The target is a discoidin domain-containing protein from Streptomyces.

Target sequence: MDGPSSSADETPDFPARAANDGDPETRWSSPAEDDAWWQVELDRPVRLGKVALHWQDAHPSAYRVEVSADGRTWRTAAAVTDGRGGRETLRMDEPDVRHVRVQGEKRATRYGYSLWSVEAYAVRD

Starting binder: GNFYLNKGEITAESMLRSTLKAAKKAKTSYQLEREMDIFIALVKEYVLPLYDSIKKELEDKLKKSGFEEFKKILAKKIEKVLKLVQ

All structures and binding effects described here come from computation, not from measurement.

In simulations of the complex, the variant with Lys7 to Arg, Ser14 to His and Gln31 to Ala is predicted to bind less favorably than the starting binder, which serves as the reference. Lys7, in the binder's N-terminal loop, forms a salt bridge with target Asp21 and hydrogen bonds to the backbone of Ala18, Asp23, Thr26 and Trp116. Arg loses all of these, perhaps because its broad guanidinium cannot fit where a compact amine does. His14 in helix 1 gives up a hydrogen bond to target Pro24, while position 31 in helix 2 has little contact either way.

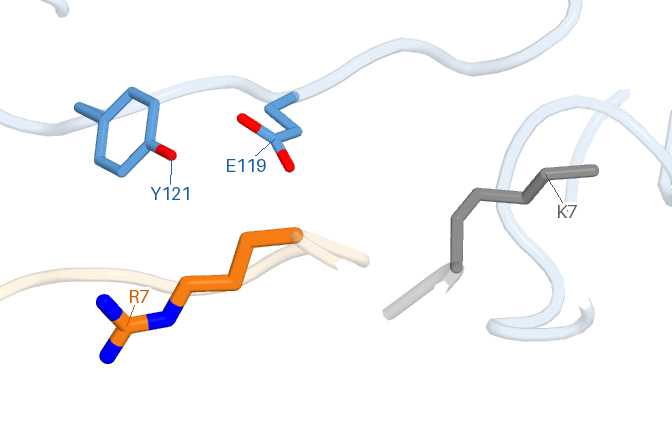
Lys7 to Arg near target Glu119 and Tyr121, with the old binder laid onto the new pose, the old side chain gray, the new one orange and target residues blue. In every panel, a dashed line is a polar contact in that particular model; some don't hold up in repeat predictions, and the text doesn't count them.

With Lys7 to Ser and Ile10 to Tyr, the binder is predicted to hold the target much less firmly. Ser is too short to reproduce the lysine's network. Tyr10, in the same loop, reaches the backbone of target Asp23 and Trp116, two of the lysine's former partners, but the backbone hydrogen bond from position 10 to target Arg87 is lost.

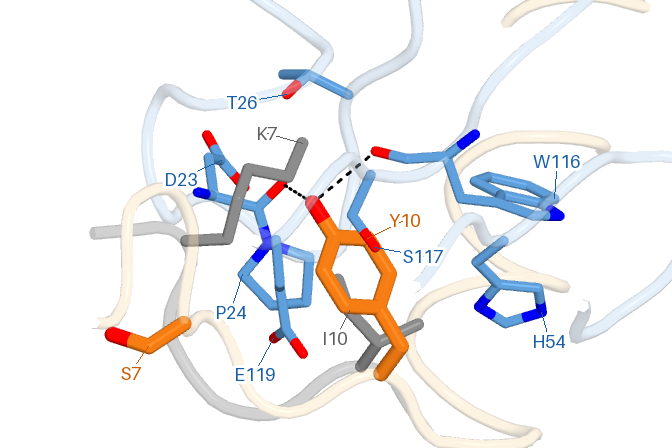
Lys7 to Ser and Ile10 to Tyr near target Asp23, Pro24, His54 and Trp116, with the old binder laid onto the new pose.

The variant with Lys7 to Ser and Met15 to Leu may well bind less tightly than the reference, according to the modelling. Ser7 manages only a backbone hydrogen bond with target Asp23 and contact with Ser117. In helix 1, Leu15 still lies against target Trp116 but no longer reaches His54.

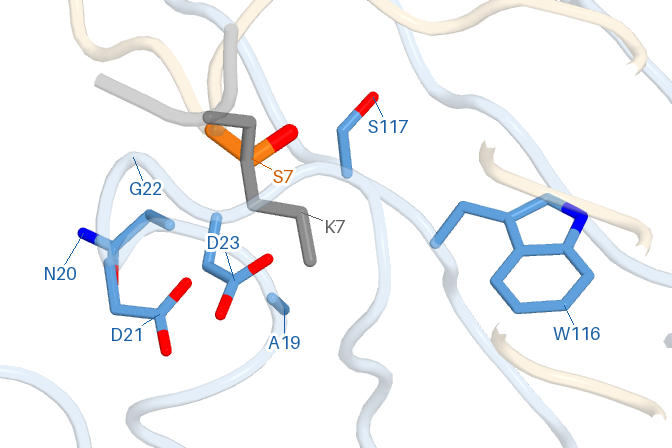
Lys7 to Ser near target Asp21, Asp23, Trp116 and Ser117.

Under Lys7 to Ala, predicted binding is much worse. Ala touches target Ser117 and makes none of the polar contacts. This substitution isolates the lysine and suggests that its amine, held among backbone carbonyls and an acidic side chain, anchors the loop.

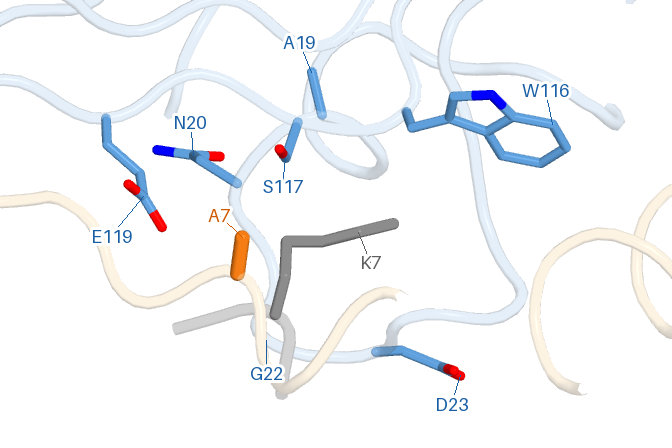
Lys7 to Ala near target Asn20, Asp23, Trp116 and Ser117.

Simulated with the target, the variant with Phe3 to Asn, Glu35 to Lys and Asp37 to Asn is expected to bind far less favorably, and its pose is uncertain. In the reference, the loop residue Phe3 rests on target Leu42. In helix 2, Glu35 pairs with target Arg27 and Asp37 hydrogen bonds to Tyr111. Losing a hydrophobic contact and placing a positive charge near an arginine could both be costly.

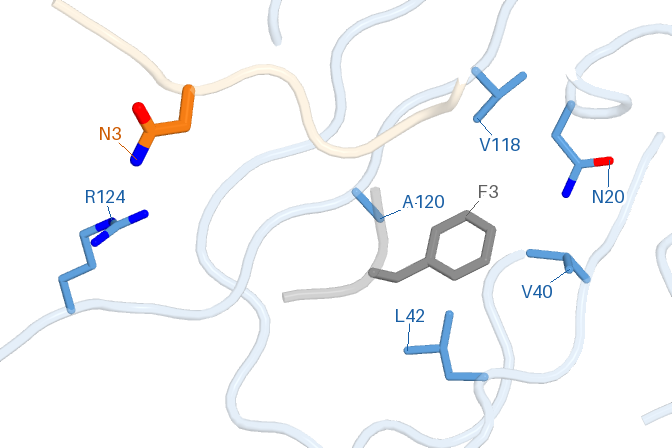
Phe3 to Asn near target Val40, Leu42 and Ala120, with the variant laid onto the earlier design's pose.

With Ser18 to Thr, Glu35 to Gln and Asp37 to Tyr, the modelled binder holds the target much less firmly and finds no reliable placement. Ser18 in helix 1 normally fits against target Glu25 and Trp116 and hydrogen bonds to the Glu25 backbone. The same two helix 2 acids are removed again, which points to a role for them without isolating either.

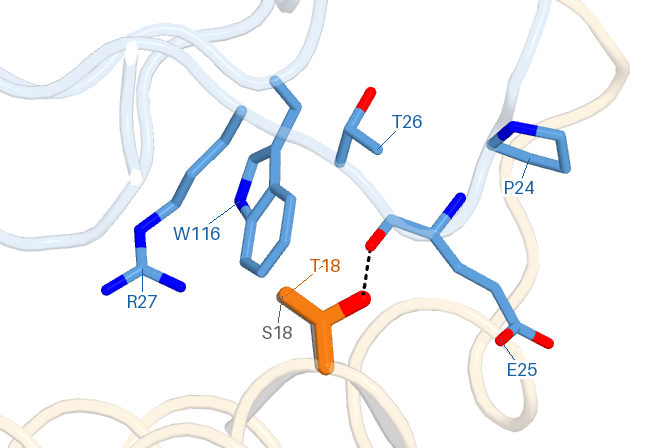
Ser18 to Thr near target Glu25, Arg27 and Trp116.

The variant with Ser14 to Leu and Tyr30 to Val is expected to bind far less tightly, with no dependable pose. Both substitutions remove a hydroxyl. In the reference, Ser14 hydrogen bonds to the backbone of target Pro24, and Tyr30 in helix 2 bonds to that of Gly112 while leaning on Tyr111.

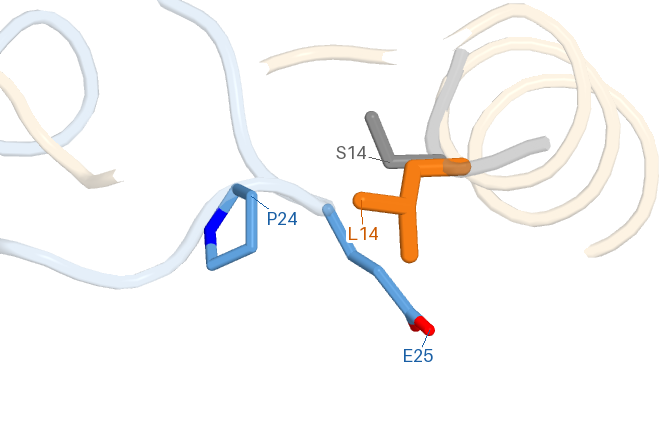
Ser14 to Leu near target Pro24 and Glu25.

Under Asn2 to Glu and Arg17 to Tyr, computed binding is much worse. Near the N-terminus, Glu2 turns a glancing contact into a salt bridge with target Arg44. Tyr17 in helix 1 lies against target Glu25 as Arg did, and binder Arg34 loses its backbone hydrogen bond to target Tyr111. Removing a positive charge beside Glu25 may matter, but the contacts do not explain so large a loss.

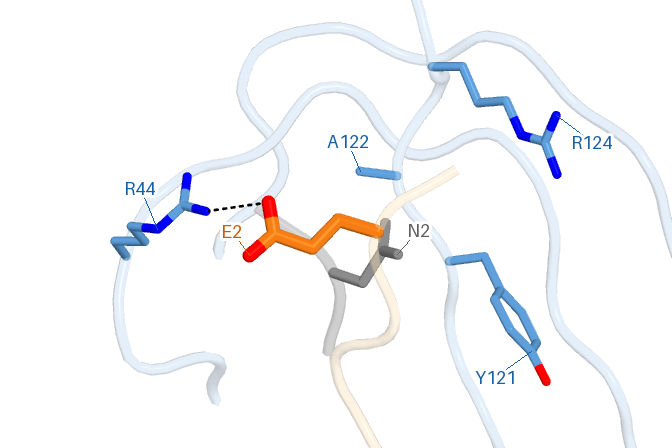
Asn2 to Glu near target Arg44, Tyr121 and Arg124.

In simulations, the variant with Asn2 to Asp and Ser18 to Arg is predicted to bind less favorably than the reference. Asp2 only grazes the target. Arg18 keeps the serine's contacts and extends to target Asp13 and Phe14, while binder Arg34 again loses its bond to target Tyr111. The added reach does not yield a better design here.

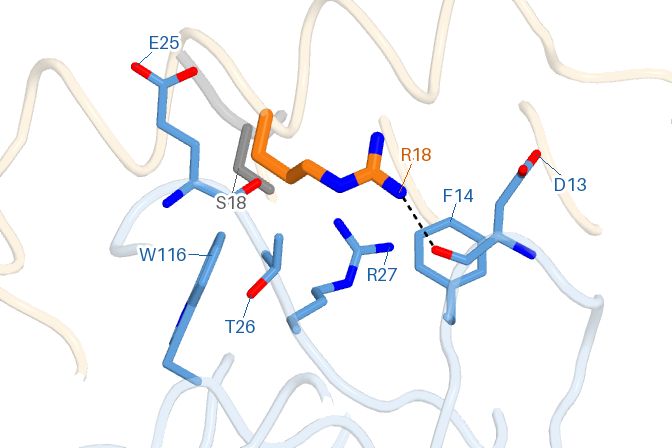
Ser18 to Arg near target Asp13, Phe14, Glu25 and Trp116.

With Ser14 to Thr and Met15 to Phe, the binder's predicted hold is much weaker. Thr14 lacks the hydrogen bond to target Pro24. Phe15 touches target His54 and Trp116 as Met did, but binder Ile10 loses its contacts with target His54 and Arg87. The bulkier pair may be displacing the neighboring loop.

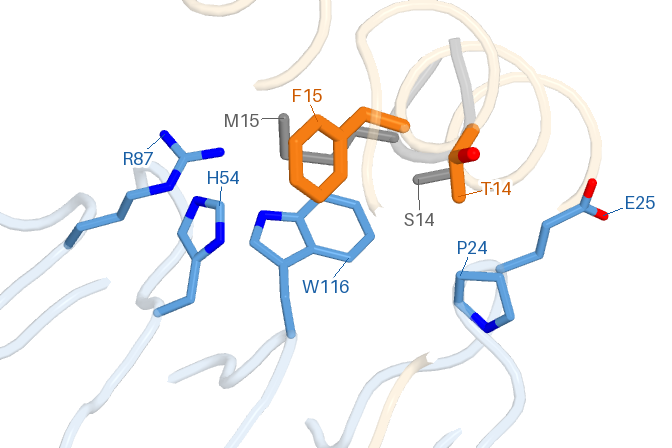
Met15 to Phe and Ser14 to Thr near target Pro24, His54, Arg87 and Trp116.

Taken alone, Lys25 to Arg may well tighten binding, the modelling suggests. This helix 1 lysine hardly meets target Asp13, whereas Arg lies against it and forms a salt bridge, plausibly because the guanidinium reaches farther. Binder Tyr4 also gains contact with target Val40. The variant becomes the reference.

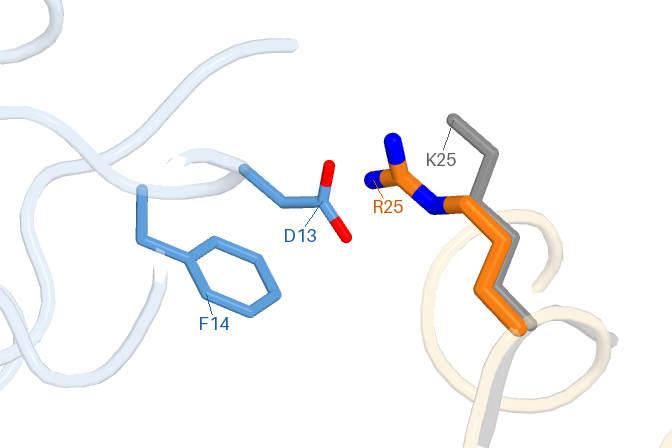
Lys25 to Arg near target Asp13 and Phe14.

Under Phe3 to Leu, Thr19 to Phe and Arg34 to Leu, predicted binding is better. Leu3 keeps the contacts that Phe makes in the current reference, with target Val46, Ala120 and Tyr121, and adds Ala122. Phe19 in helix 1 settles against target Trp116, which Thr only brushed. Leu34 in helix 2 stays on target Tyr111 and gives up a salt bridge with Glu10, but also removes a positive charge close to Arg27. Added packing and reduced repulsion could both contribute. All three substitutions are carried forward.

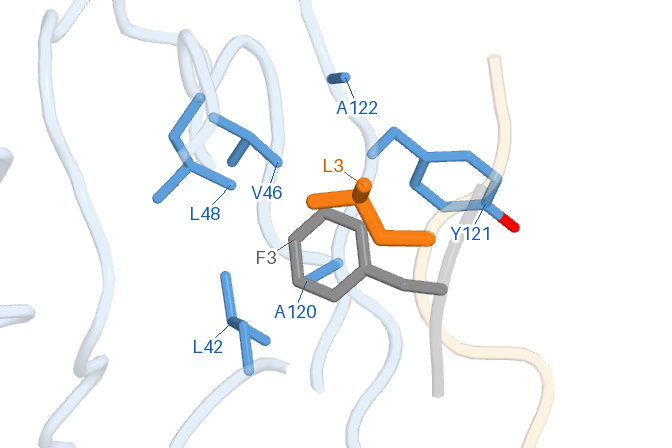
Phe3 to Leu near target Val46, Ala120, Tyr121 and Ala122.

In simulations of the complex, the variant with Leu34 to His and Ile38 to Glu is predicted to bind more favorably than the reference. His34 stays against target Tyr111, though without the backbone hydrogen bond. Ile38 in helix 2 touched only target Gln56, whereas Glu also meets Asp57 and hydrogen bonds to the backbone of Asp57 and Ala58. A carboxylate may suit this polar loop better than a hydrocarbon does. Binder Tyr30 loses several contacts, including its bond to target Gly112. Both substitutions enter the reference.

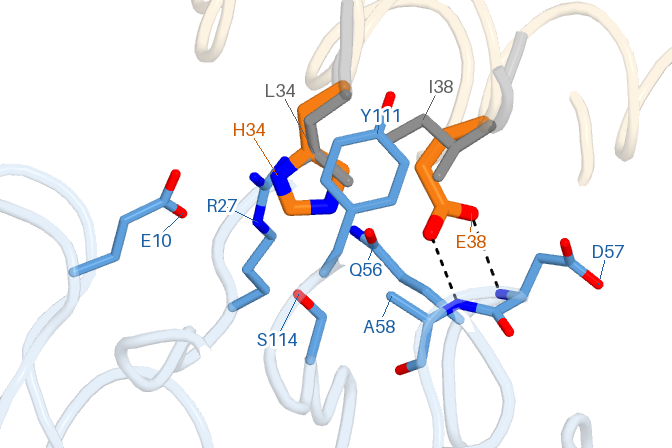
Leu34 to His and Ile38 to Glu near target Gln56, Asp57, Ala58 and Tyr111.

With Asn2 to Glu, Tyr4 to Leu and Arg25 to Lys, the binder is predicted to hold the target about as firmly. Glu2 gains a salt bridge with target Arg44. Leu4 loses the tyrosine's hydrogen bond to that residue but keeps the backbone pairing with target Ala120, and Lys25 gives up the salt bridge with Asp13. Gains and losses may cancel, and the reference is unchanged.

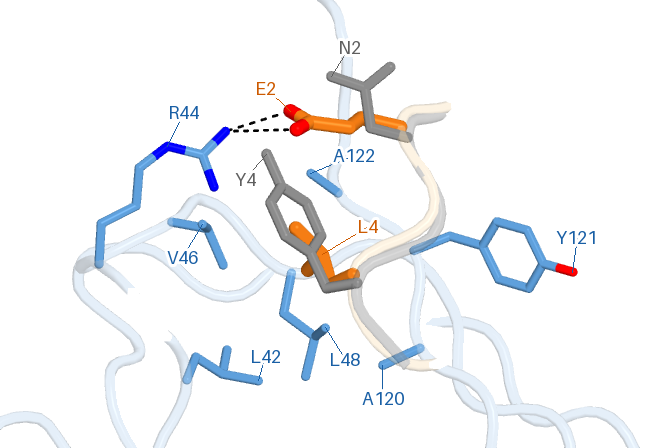
Tyr4 to Leu and Asn2 to Glu near target Arg44, Val46, Ala120 and Ala122.

The variant with Met15 to Gln, Arg17 to Met and Glu35 to Asn is expected to bind far less tightly. Gln15 and Met17 keep their contacts with target Trp116 and Glu25, respectively. The short, neutral Asn35 loses the salt bridge with target Arg27, and binder Tyr4 loses its backbone bond to target Ala120. The missing charge pair is a plausible cause, though it is not tested alone.

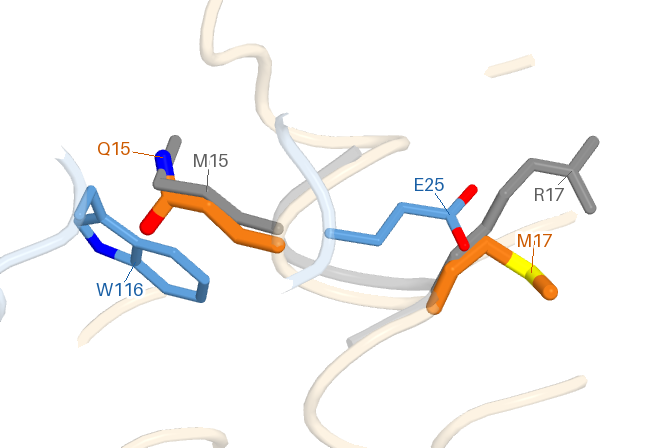
Met15 to Gln and Arg17 to Met near target Trp116 and Glu25.

Under Leu48 to Ser, computed binding is essentially unaffected. This helix 3 position makes no lasting contact with the target in either form, which probably explains its tolerance. The reference keeps Leu.

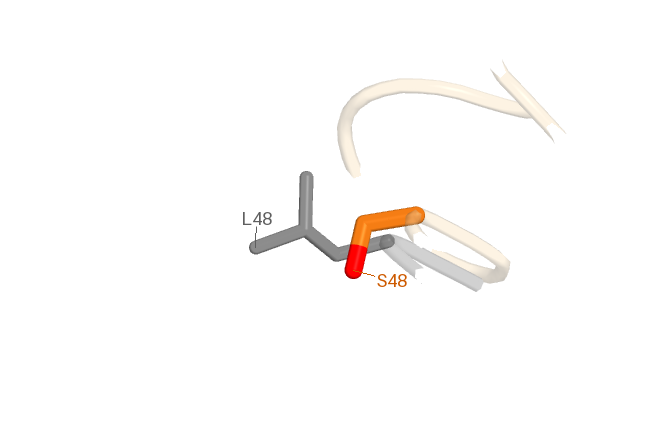
Leu48 to Ser, with no target residue close enough to be drawn.

Simulated with the target, the variant with Tyr4 to Gln, Lys7 to Tyr and Tyr30 to Leu is predicted to bind far less favorably and cannot be placed with any certainty. It removes the rings that rest on target Arg44, Val46 and Ala122 (position 4) and Tyr111 (position 30), along with the lysine's amine. Given the result for Ala at position 7, losing the lysine could be enough.

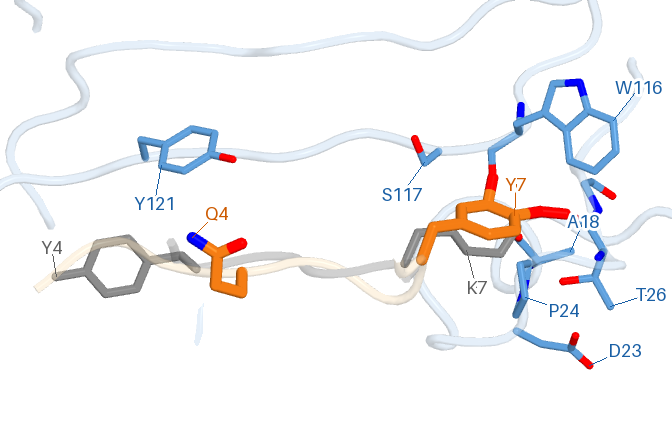
Lys7 to Tyr and Tyr4 to Gln near target Asp23, Thr26, Trp116 and Tyr121.

With Leu3 to Gln and Leu5 to Ala, the modelled binder holds the target much less firmly. In the reference, these loop leucines cover a target strand, Leu3 at Glu119 and Tyr121, and Leu5 from Val118 to Ala120 as well as at nearby Val40. The polar Gln and small Ala only skim this surface, suggesting that it needs hydrophobic bulk.

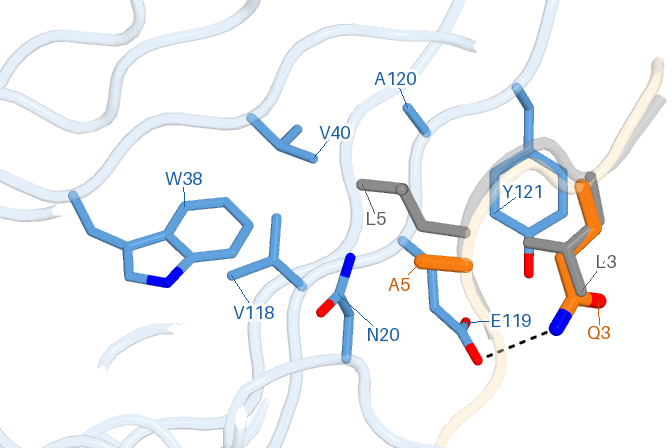
Leu3 to Gln and Leu5 to Ala near target Val40, Val118, Ala120 and Tyr121.

Taken alone, His34 to Met is predicted to leave the binder bound far less tightly. Met still lies against target Tyr111 and even restores the backbone hydrogen bond, so the contacts do not account for the loss. The imidazole may suit this spot between aromatic and charged residues, although Leu served in an earlier reference.

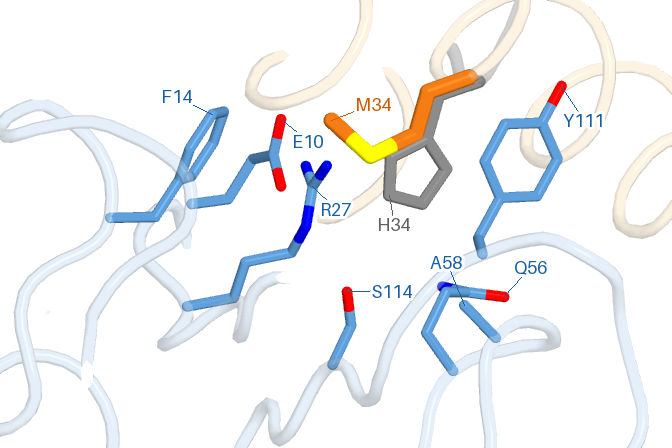
His34 to Met near target Glu10, Arg27 and Tyr111.

The best design overall carries Phe3 to Leu, Thr19 to Phe, Lys25 to Arg, Arg34 to His and Ile38 to Glu, and is predicted to bind far better than the starting binder, in a well-defined pose.

Final binder: GNLYLNKGEITAESMLRSFLKAAKRAKTSYQLEHEMDEFIALVKEYVLPLYDSIKKELEDKLKKSGFEEFKKILAKKIEKVLKLVQ

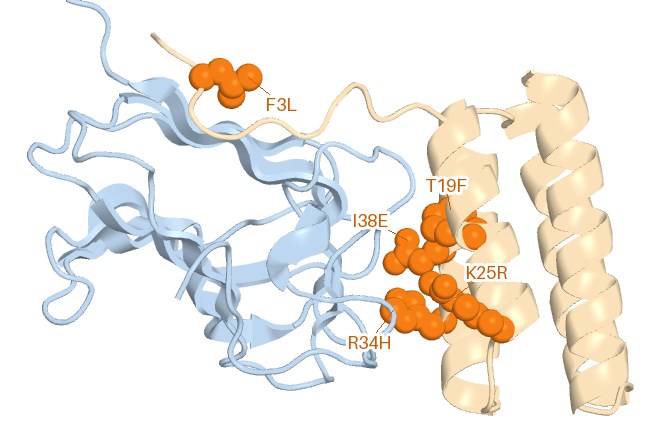
The whole final complex, with the target pale blue, the binder pale orange and the side chains that differ from the start as orange spheres.

The predictions favor a binder that keeps Lys7 among the backbone carbonyls near target Asp21, with hydrophobic side chains at positions 3 to 5 along the target strand from Val118 to Ala122. In helix 1, they favor Arg25 opposite target Asp13. With less certainty, because these positions were changed only in combination, they also favor small serines at 14 and 18, Arg17 beside target Glu25, and Met15 and Phe19 against target Trp116.

In helix 2, the predictions favor Tyr30 and His34 against target Tyr111, and acids at 35, 37 and 38 facing target Arg27, Arg110 and the Asp57–Ala58 backbone, respectively. Of these, only position 34 is tested alone. The changes to avoid are replacing Lys7, even with Arg, stripping the loop leucines, putting Met at 34, and removing the negative charge opposite target Arg27.